Biochemist: The target is an M23 peptidase from Micromonosporaceae, possibly just one domain of it: MQTENAAAIIRAGAKNGVPERGMIIAVATAMQESTLLNRASEVLPESKQYPHQGTGWDHDSVGLFQQRTSTGWGPVASLMQPEYAATKFYQGLLQVPGWDQMPLTYAAQAVQVSAYPEAYAKHEGAATAIVRALLQQGVTNG

The starting binder is a nanobody: QVQLQESGGGLVQPGGSLRLSCAASGTSSFWYFSGWYRQAPGKERELVASIGFLGRTYYAESVEGRFTISRDNVKNTLYLQMNSLKPEDTAMYYCRDFFAKSWGQGTQVTVSS

In silico complex, binder last:
């Protein structure tokens, strides 16, 4: 499931013209936010009606990026779709001037604004390895 | 040479309001991610509120619903509107340019009857 979710993030990146660095940032963000699981919210019963892997209790946060419909990310149904959620993350990331030249955790935090601004950094190595492996396997070719 | 100048602190009664300001200069990074921290006597600094490049905000649970962070990019100023103040909000309040790892000097907020 986690590998399939990482592949969905990478495909969304390719469809939106996002370079490898942006895919790495997105995968690392999802590793931090959800452990790469498409989580529903126990606070939002509607979210459990869609395909999901596990649940959480942090407000109306849902999906791979723990995005909240109440803060303008989009409808619950859409945020529970991995490629849609990734697309919303990329739309925010690409608006950050210099996002590809700054430390990964700063780029992720500029979009996510979490309580733990440096928490994304520990995932950079694993995210890099996964993105490169999946791109080598041709996940964006299909 | 990032310069951060806080103002707006003071003494206020419980239930009152204050608006803190932080004027920033010498930085382009302040607008990517910045925020307000506070430090009460004998405690560590804690993040109170922050704001990211796209305008999304974070609030500590203890202040959510009572405090509002905002910014004015024309005036290069970060604000913290503090309503329904409580004695436990008493602290030195600091603004921070997180990417430059810079702090202001702080402004004291004291909530006492």
């Amino acid at each position: 499931m986690q590998t399939e979710n990482a592949a969905a993030i990478i495909r969304a990146g390719a469809k939106n013209g996002v370079p490898e660095r942006g895919m790495i940032i997105a995968v690392a963000t999802a590793m931090q936010e959800s452990t790469l699981l498409n989580r529903a919210s126990e606070v939002l019963p509607e979210s459990k009606q869609y395909p999901h892997q596990g649940t959480g209790w942090d407000h109306d946060s849902v999906g791979l990026f723990q995005q909240r419909t109440s803060t303008g990310w989009g409808p619950v149904a859409s945020l529970m779709q991995p490629e849609y959620a990734a697309t919303k993350f990329y739309q925010g990331l690409l608006q950050v001037p210099g996002w590809d030249q700054m430390p990964l955790t700063y780029a992720a935090q500029a979009v996510q604004v979490s309580a733990y601004p440096e928490a994304y950094a520990k995932h950079e190595g694993a995210a890099t390895a996964i993105v490169r492996a999946l791109l080598q396997q041709g996940v964006t070719n299909g | 040479q990032v310069q951060l100048q806080e103002s707006g602190g003071g003494l206020v009664q419980p239930g009152g309001s204050l608006r803190l300001s932080c004027a920033a200069s010498g930085t382009s990074s302040f607008w990517y991610f910045s925020g307000w921290y506070r430090q009460a006597p004998g405690k560590e600094r804690e993040l109170v509120a922050s704001i990211g490049f796209l305008g999304r905000t974070y609030y500590a649970e203890s202040v959510e619903g009572r405090f509002t962070i905002s910014r004015d990019n024309v005036k290069n100023t970060l604000y913290l509107q503090m309503n329904s103040l409580k004695p436990e909000d008493t602290a030195m309040y600091y603004c921070r340019d997180f990417f430059a790892k810079s702090w202001g000097q702080g402004t004291q907020v004291t909530v006492s009857s």

Where do they meet?

Structural biologist: On a patch of target helices and loops. The binder's CDR1 reaches the target's Val96, Pro97, Gln109 and Pro117, its CDR2 spans Thr71, Trp73, Gly92, Gln95, Val113 and Ala115, and its CDR3 meets Tyr106 and Pro117. Numbering is sequential along each chain, without an antibody scheme. Every structure and outcome here is computed, and none comes from measurement.

Biochemist: The first round replaces the binder's Trp31 with Gln, in CDR1. What happens?

Structural biologist: The modelled interface improves, and this becomes the working design. Neither side chain touches the target consistently, so the contacts do not explain the gain.

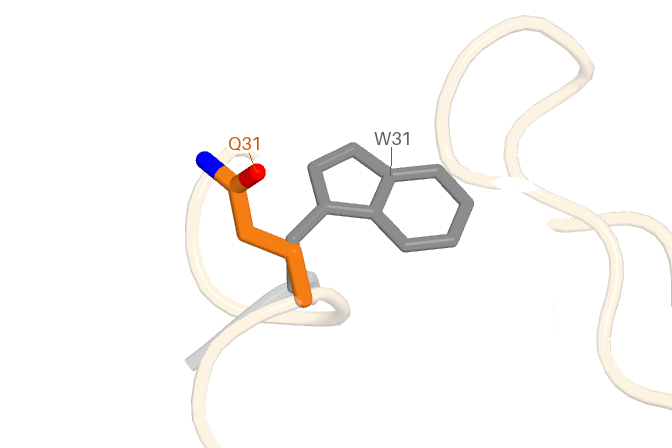
Trp31 to Gln, with no target residue near enough to draw; close-ups show old side chains in gray, new ones in orange and target residues in blue. In every panel, a dashed line is a polar contact in that particular model; the text follows the consensus of the predictions, so the two can differ.

Biochemist: What about Tyr58 to Arg, in CDR2?

Structural biologist: The calculation favors it, so it is carried forward. Tyrosine rests against the target's loop at Val113 and Ala115, and arginine adds Ser114. Its long, flexible side chain may follow that loop better, although the binder's Arg56 loses its hydrogen bond to the target's Thr71 backbone.

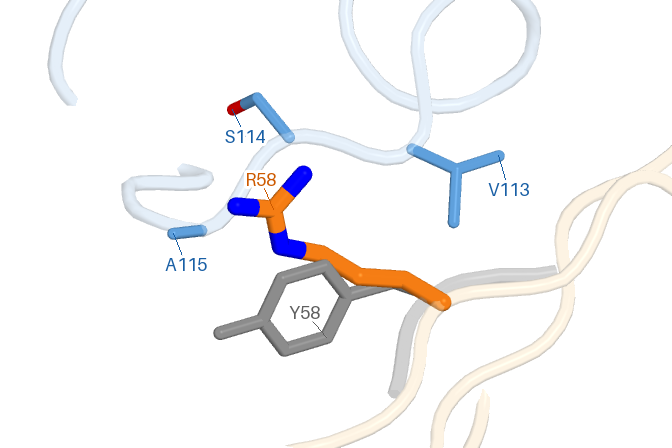
Tyr58 to Arg, with the target's Val113, Ser114 and Ala115.

Biochemist: And Leu54 to Ile, in the same loop?

Structural biologist: That is expected to hurt, so leucine stays. Both isomers lie against the target's helix at Gly92 and Gln95, which leaves the difference unexplained. Isoleucine branches closer to the backbone and may fit less comfortably.

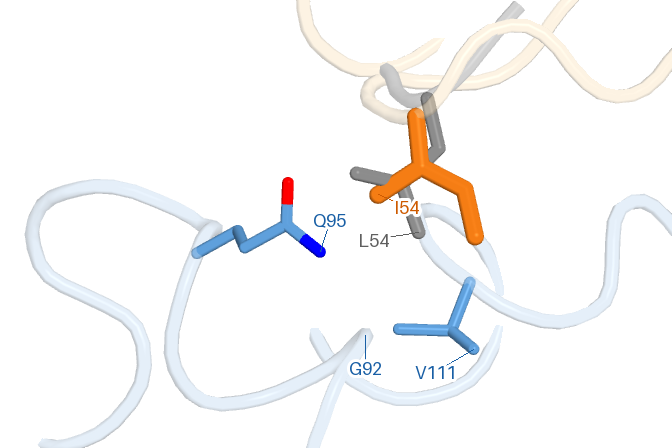
Leu54 to Ile, with the target's Gly92, Gln95 and Val111.

Biochemist: Next door, how does Phe53 to Val fare?

Structural biologist: The modelled interface deteriorates sharply, and the replacement is dropped. Phe53 covers the target's Gln95, Val96 and Pro97, while its backbone hydrogen-bonds to that of Ala110. With valine, the binder cannot be placed reliably. Lost ring contacts or awkward branching could be responsible.

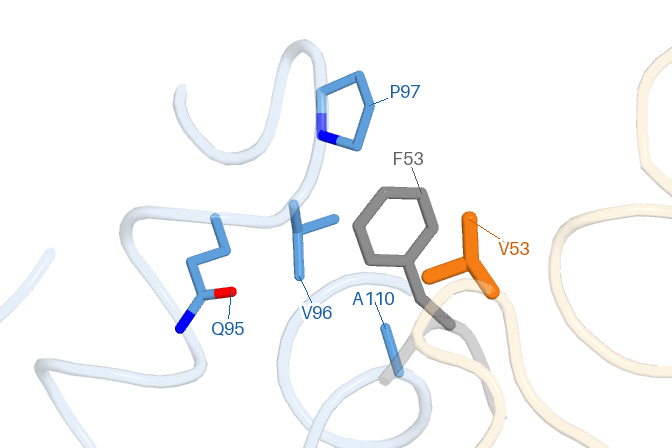
Phe53 to Val, with the target's Gln95, Val96, Pro97 and Ala110.

Biochemist: Suppose we combine Tyr32 to Leu in CDR1 with Arg56 to Ile in CDR2?

Structural biologist: The pair is disfavored by the calculation and is not kept. Tyr32 touches the target's Val96, Pro97 and Met102 and hydrogen-bonds to the Pro97 backbone. Leucine gives up that bond and settles against Met102 and Ala110. Ile56 retains arginine's contact with the target's Trp73 and adds Val113, which the binder's Arg58 loses. Either replacement could account for the decline.

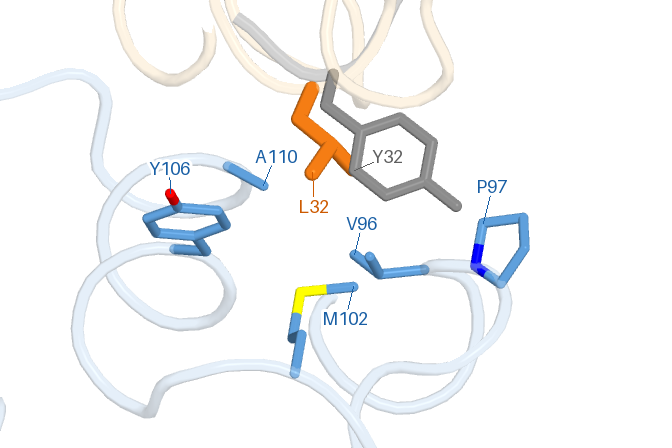
Tyr32 to Leu, with the target's Val96, Pro97, Met102, Tyr106 and Ala110.

Biochemist: What does Phe33 to Ile do in CDR1?

Structural biologist: It is expected to hurt badly, so phenylalanine remains. The ring spans the target's Gln109, Val113 and Pro117, whereas isoleucine misses Pro117. Aromatic faces sit well against proline, so that loss may matter. A new salt bridge between the binder's Lys101 and the target's Glu118 does not compensate.

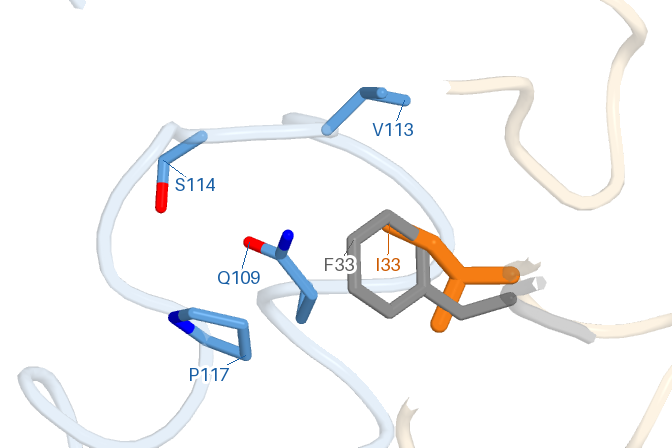
Phe33 to Ile, with the target's Gln109, Val113, Ser114 and Pro117.

Biochemist: Back in CDR2, what about Gly52 to Val?

Structural biologist: The calculation strongly disfavors it, and glycine stays. Gly52 only grazes the target's Ala110 and Val113, and the valine variant has no dependable docking position. There may be no room for a side chain, or the loop may need glycine's backbone freedom.

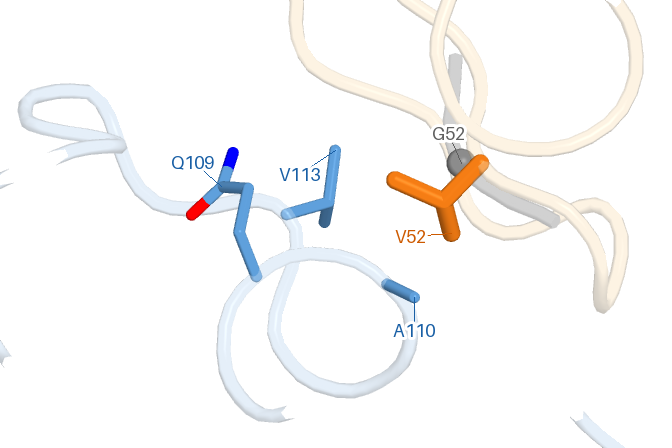
Gly52 to Val, with the target's Gln109, Ala110 and Val113.

Biochemist: How about Leu54 to Phe together with Arg56 to Tyr?

Structural biologist: The modelled interface deteriorates greatly, and neither is retained. Leu54 had been against the target's Gly92 and Gln95, and Arg56 against Trp73, but now no trustworthy complex emerges. The rigid rings might crowd this edge, though I cannot separate their effects.

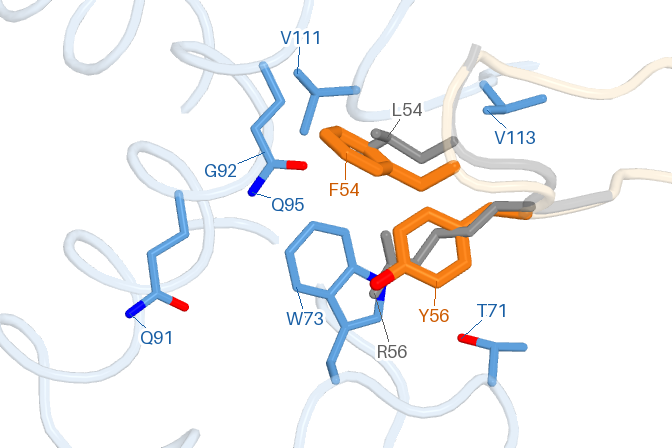
Leu54 to Phe and Arg56 to Tyr, with target residues including Trp73, Gly92, Gln95 and Val113.

Biochemist: And Phe53 to Asn, paired with Phe98 to Tyr in CDR3?

Structural biologist: Together they are expected to hurt severely, so the working design stands. The binder's placement becomes uncertain. Asparagine brings a polar amide to where Phe53 covered the target's Val96 and Pro97, while tyrosine adds a hydroxyl to the ring that met Pro117. This round alone cannot assign blame.

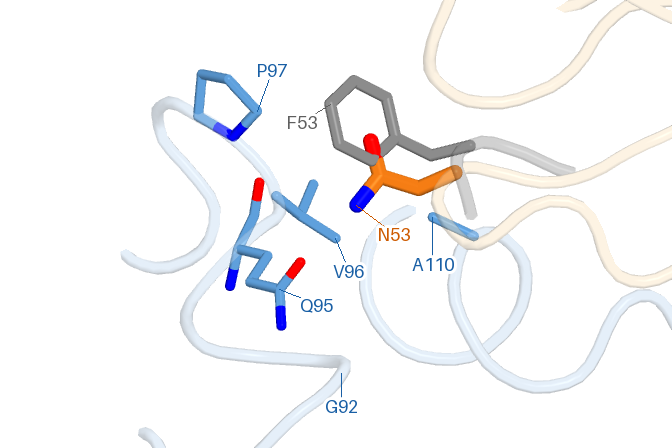
Phe53 to Asn in the paired variant, with the target's Gln95, Val96, Pro97 and Ala110.

Biochemist: What does Phe53 to Asn do by itself?

Structural biologist: It too is strongly disfavored and is discarded. Again there is no reliable arrangement, so asparagine suffices for the damage and Tyr98 remains unjudged. In this setting, neither valine nor asparagine substitutes for the ring over the target's Gln95, Val96 and Pro97.

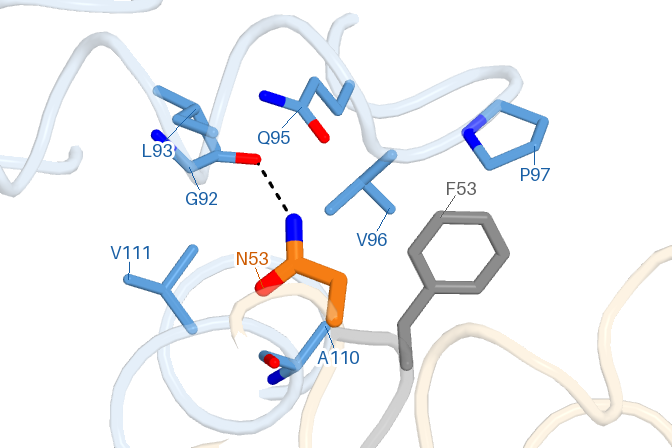
Phe53 to Asn alone, with target residues including Gln95, Val96, Pro97 and Ala110.

Biochemist: What happens with Phe33 to Tyr and Phe98 to His?

Structural biologist: The modelled interface improves, and both join the working design. Tyr33 preserves the ring's contacts with the target's Gln109, Val113 and Pro117 and adds a hydrogen bond to Gln109. His98 only brushes Pro117, where phenylalanine sat firmly. The new bond is a plausible contributor, but neither replacement is tested alone.

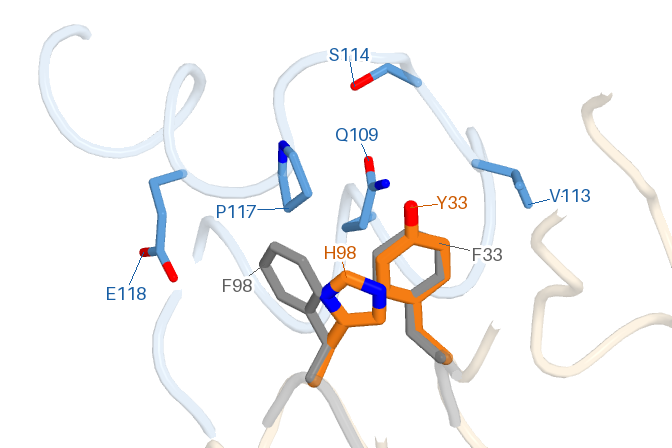
Phe33 to Tyr and Phe98 to His, with the target's Gln109, Val113, Pro117 and Glu118.

Biochemist: Within CDR3, how do Phe99 to Ile and Lys101 to Met fare?

Structural biologist: The calculation disfavors them heavily, so both are left behind. Phe99 leans on the target's helical Tyr106, which Lys101 scarcely reaches, and the variant cannot be docked with any certainty. Losing the contact between aromatic rings may be costly, but the lysine's charge disappears too.

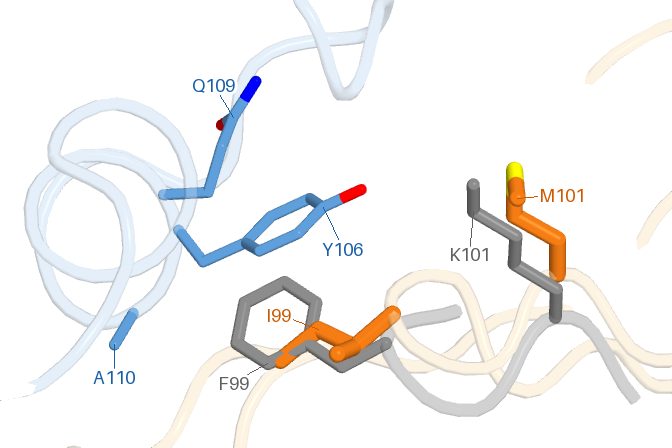
Phe99 to Ile and Lys101 to Met, with the target's Tyr106, Gln109 and Ala110.

Biochemist: What about Tyr32 to Leu combined with Phe53 to Gly?

Structural biologist: This combination is expected to help, and it becomes the working design. Leu32 trades tyrosine's hold on the target's Val96 and Pro97 for Tyr106 and Ala110, keeping Met102. Gly53 gives up the ring contacts but retains the backbone hydrogen bond to Ala110. The binder's Leu54 gains the target's Val111, and its Phe99 gains Thr105 and Pro117, although Tyr33 loses its hydrogen bond to Gln109.

Removing both rings may let the binder settle differently against the target. Leu32 previously came with Ile56, and Val53 and Asn53 were tried only beside Tyr32, so context may matter and neither replacement earns the credit alone.

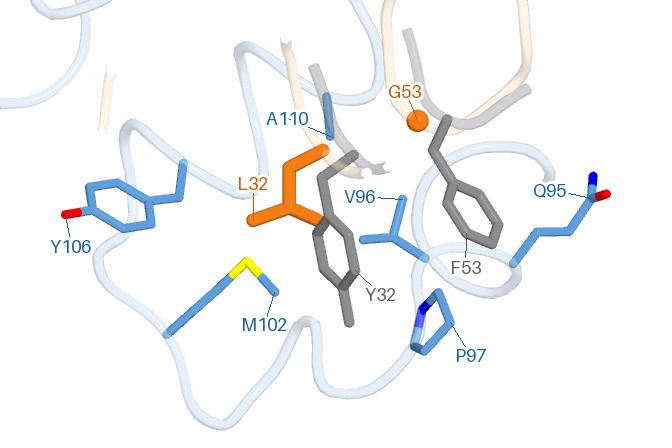
Tyr32 to Leu and Phe53 to Gly, with the target's Val96, Pro97, Met102, Tyr106 and Ala110.

Biochemist: From there, what of Leu32 to Phe with Tyr33 to Leu?

Structural biologist: The modelled interface deteriorates drastically, and the pair is set aside. No convincing placement remains. Phenylalanine might crowd leucine's space by the target's Met102, Tyr106 and Ala110, while Leu33 removes the ring from Gln109, Val113 and Pro117. Either could be responsible.

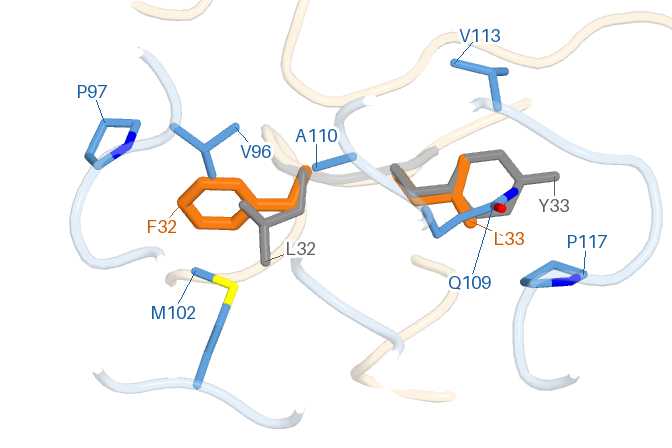
Leu32 to Phe and Tyr33 to Leu, overlaid on the earlier design's pose, with target residues including Met102, Ala110, Val113 and Pro117.

Biochemist: And Tyr33 to His alone?

Structural biologist: That is expected to hurt considerably, so tyrosine stays. The binder no longer has a well-defined position. Histidine is aromatic, but its smaller, more polar ring probably covers the target's Gln109, Val113 and Pro117 poorly.

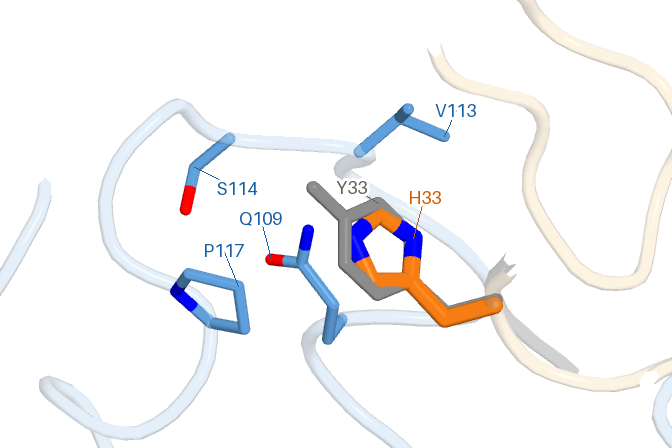
Tyr33 to His, with the target's Gln109, Val113, Ser114 and Pro117.

Biochemist: How does Tyr33 to Lys compare?

Structural biologist: Lysine is strongly disfavored as well and is not adopted. The complex is again too uncertain to read. A flexible, charged chain seems a poor substitute for a broad ring against the target's nonpolar Val113 and Pro117.

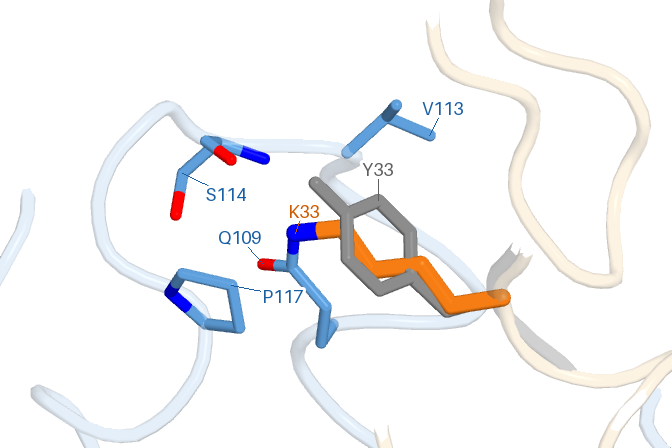
Tyr33 to Lys, overlaid on the earlier design's pose, with the target's Gln109, Val113, Ser114 and Pro117.

Biochemist: What about reversing a charge with Arg58 to Glu?

Structural biologist: The modelled interface deteriorates, and arginine is retained. By now Arg58 hydrogen-bonds to the target's Val113 backbone and lies along Ser114 and Ala115. Glutamate merely touches Val113. It is shorter, and its carboxylate cannot donate a hydrogen bond, which may explain the decline.

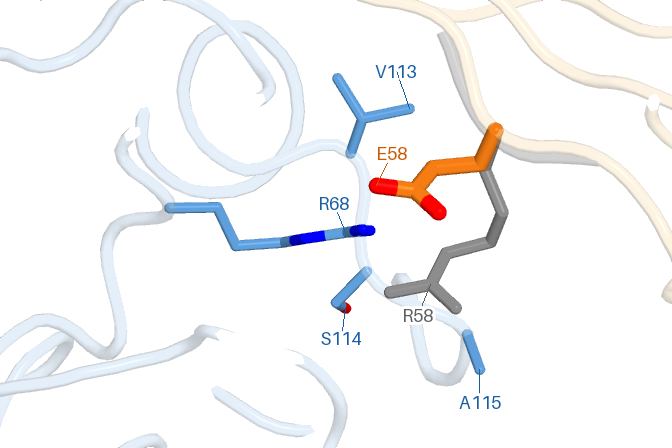
Arg58 to Glu, with the target's Arg68, Val113, Ser114 and Ala115.

Biochemist: So which design is best overall?

Structural biologist: The one carrying Gln31, Leu32, Tyr33, Gly53, Arg58 and His98. Its interface is confidently predicted, and the calculation favors it greatly over the start. Its sequence is: QVQLQESGGGLVQPGGSLRLSCAASGTSSFQLYSGWYRQAPGKERELVASIGGLGRTRYAESVEGRFTISRDNVKNTLYLQMNSLKPEDTAMYYCRDHFAKSWGQGTQVTVSS

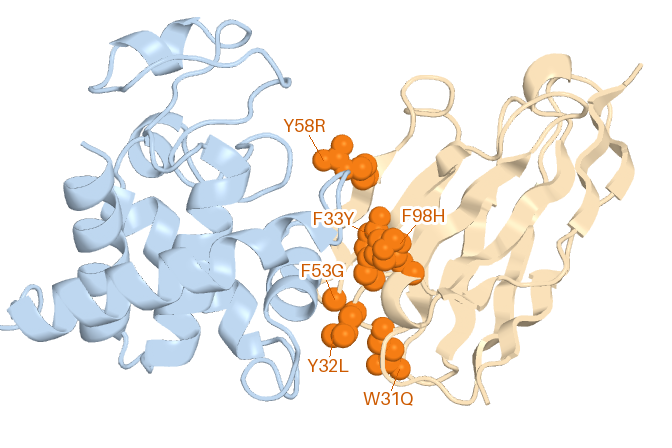
The whole final complex, with the target pale blue, the binder pale orange and side chains that differ from the start as orange spheres.

Biochemist: What does this target want from a binder?

Structural biologist: The predictions favor a large aromatic ring, tyrosine or phenylalanine, at binder position 33, across the target's Gln109, Val113 and Pro117. They favor Leu32 and Gly53 as a pair, with leucine by the target's Met102, Tyr106 and Ala110 and glycine's backbone bonded to Ala110. The binder's Gly52 is best left alone, and leucine suits position 54, against the target's Gly92, Gln95, Val96 and Val111.

Around that center, the final model has the binder's Arg56 against the target's Trp73 and hydrogen-bonded to the Thr71 backbone, and Arg58 bonded to the Val113 backbone. In CDR3, Phe99 covers the target's Thr105, Tyr106, Gln109 and Pro117, while His98 meets Pro117 and hydrogen-bonds to Glu118. Positions 56, 98 and 99 change only in pairs, so their preferences are less certain.

The predictions argue against isoleucine, histidine or lysine at binder position 33, valine at 52, valine or asparagine at 53 alongside Tyr32, isoleucine at 54 and glutamate at 58.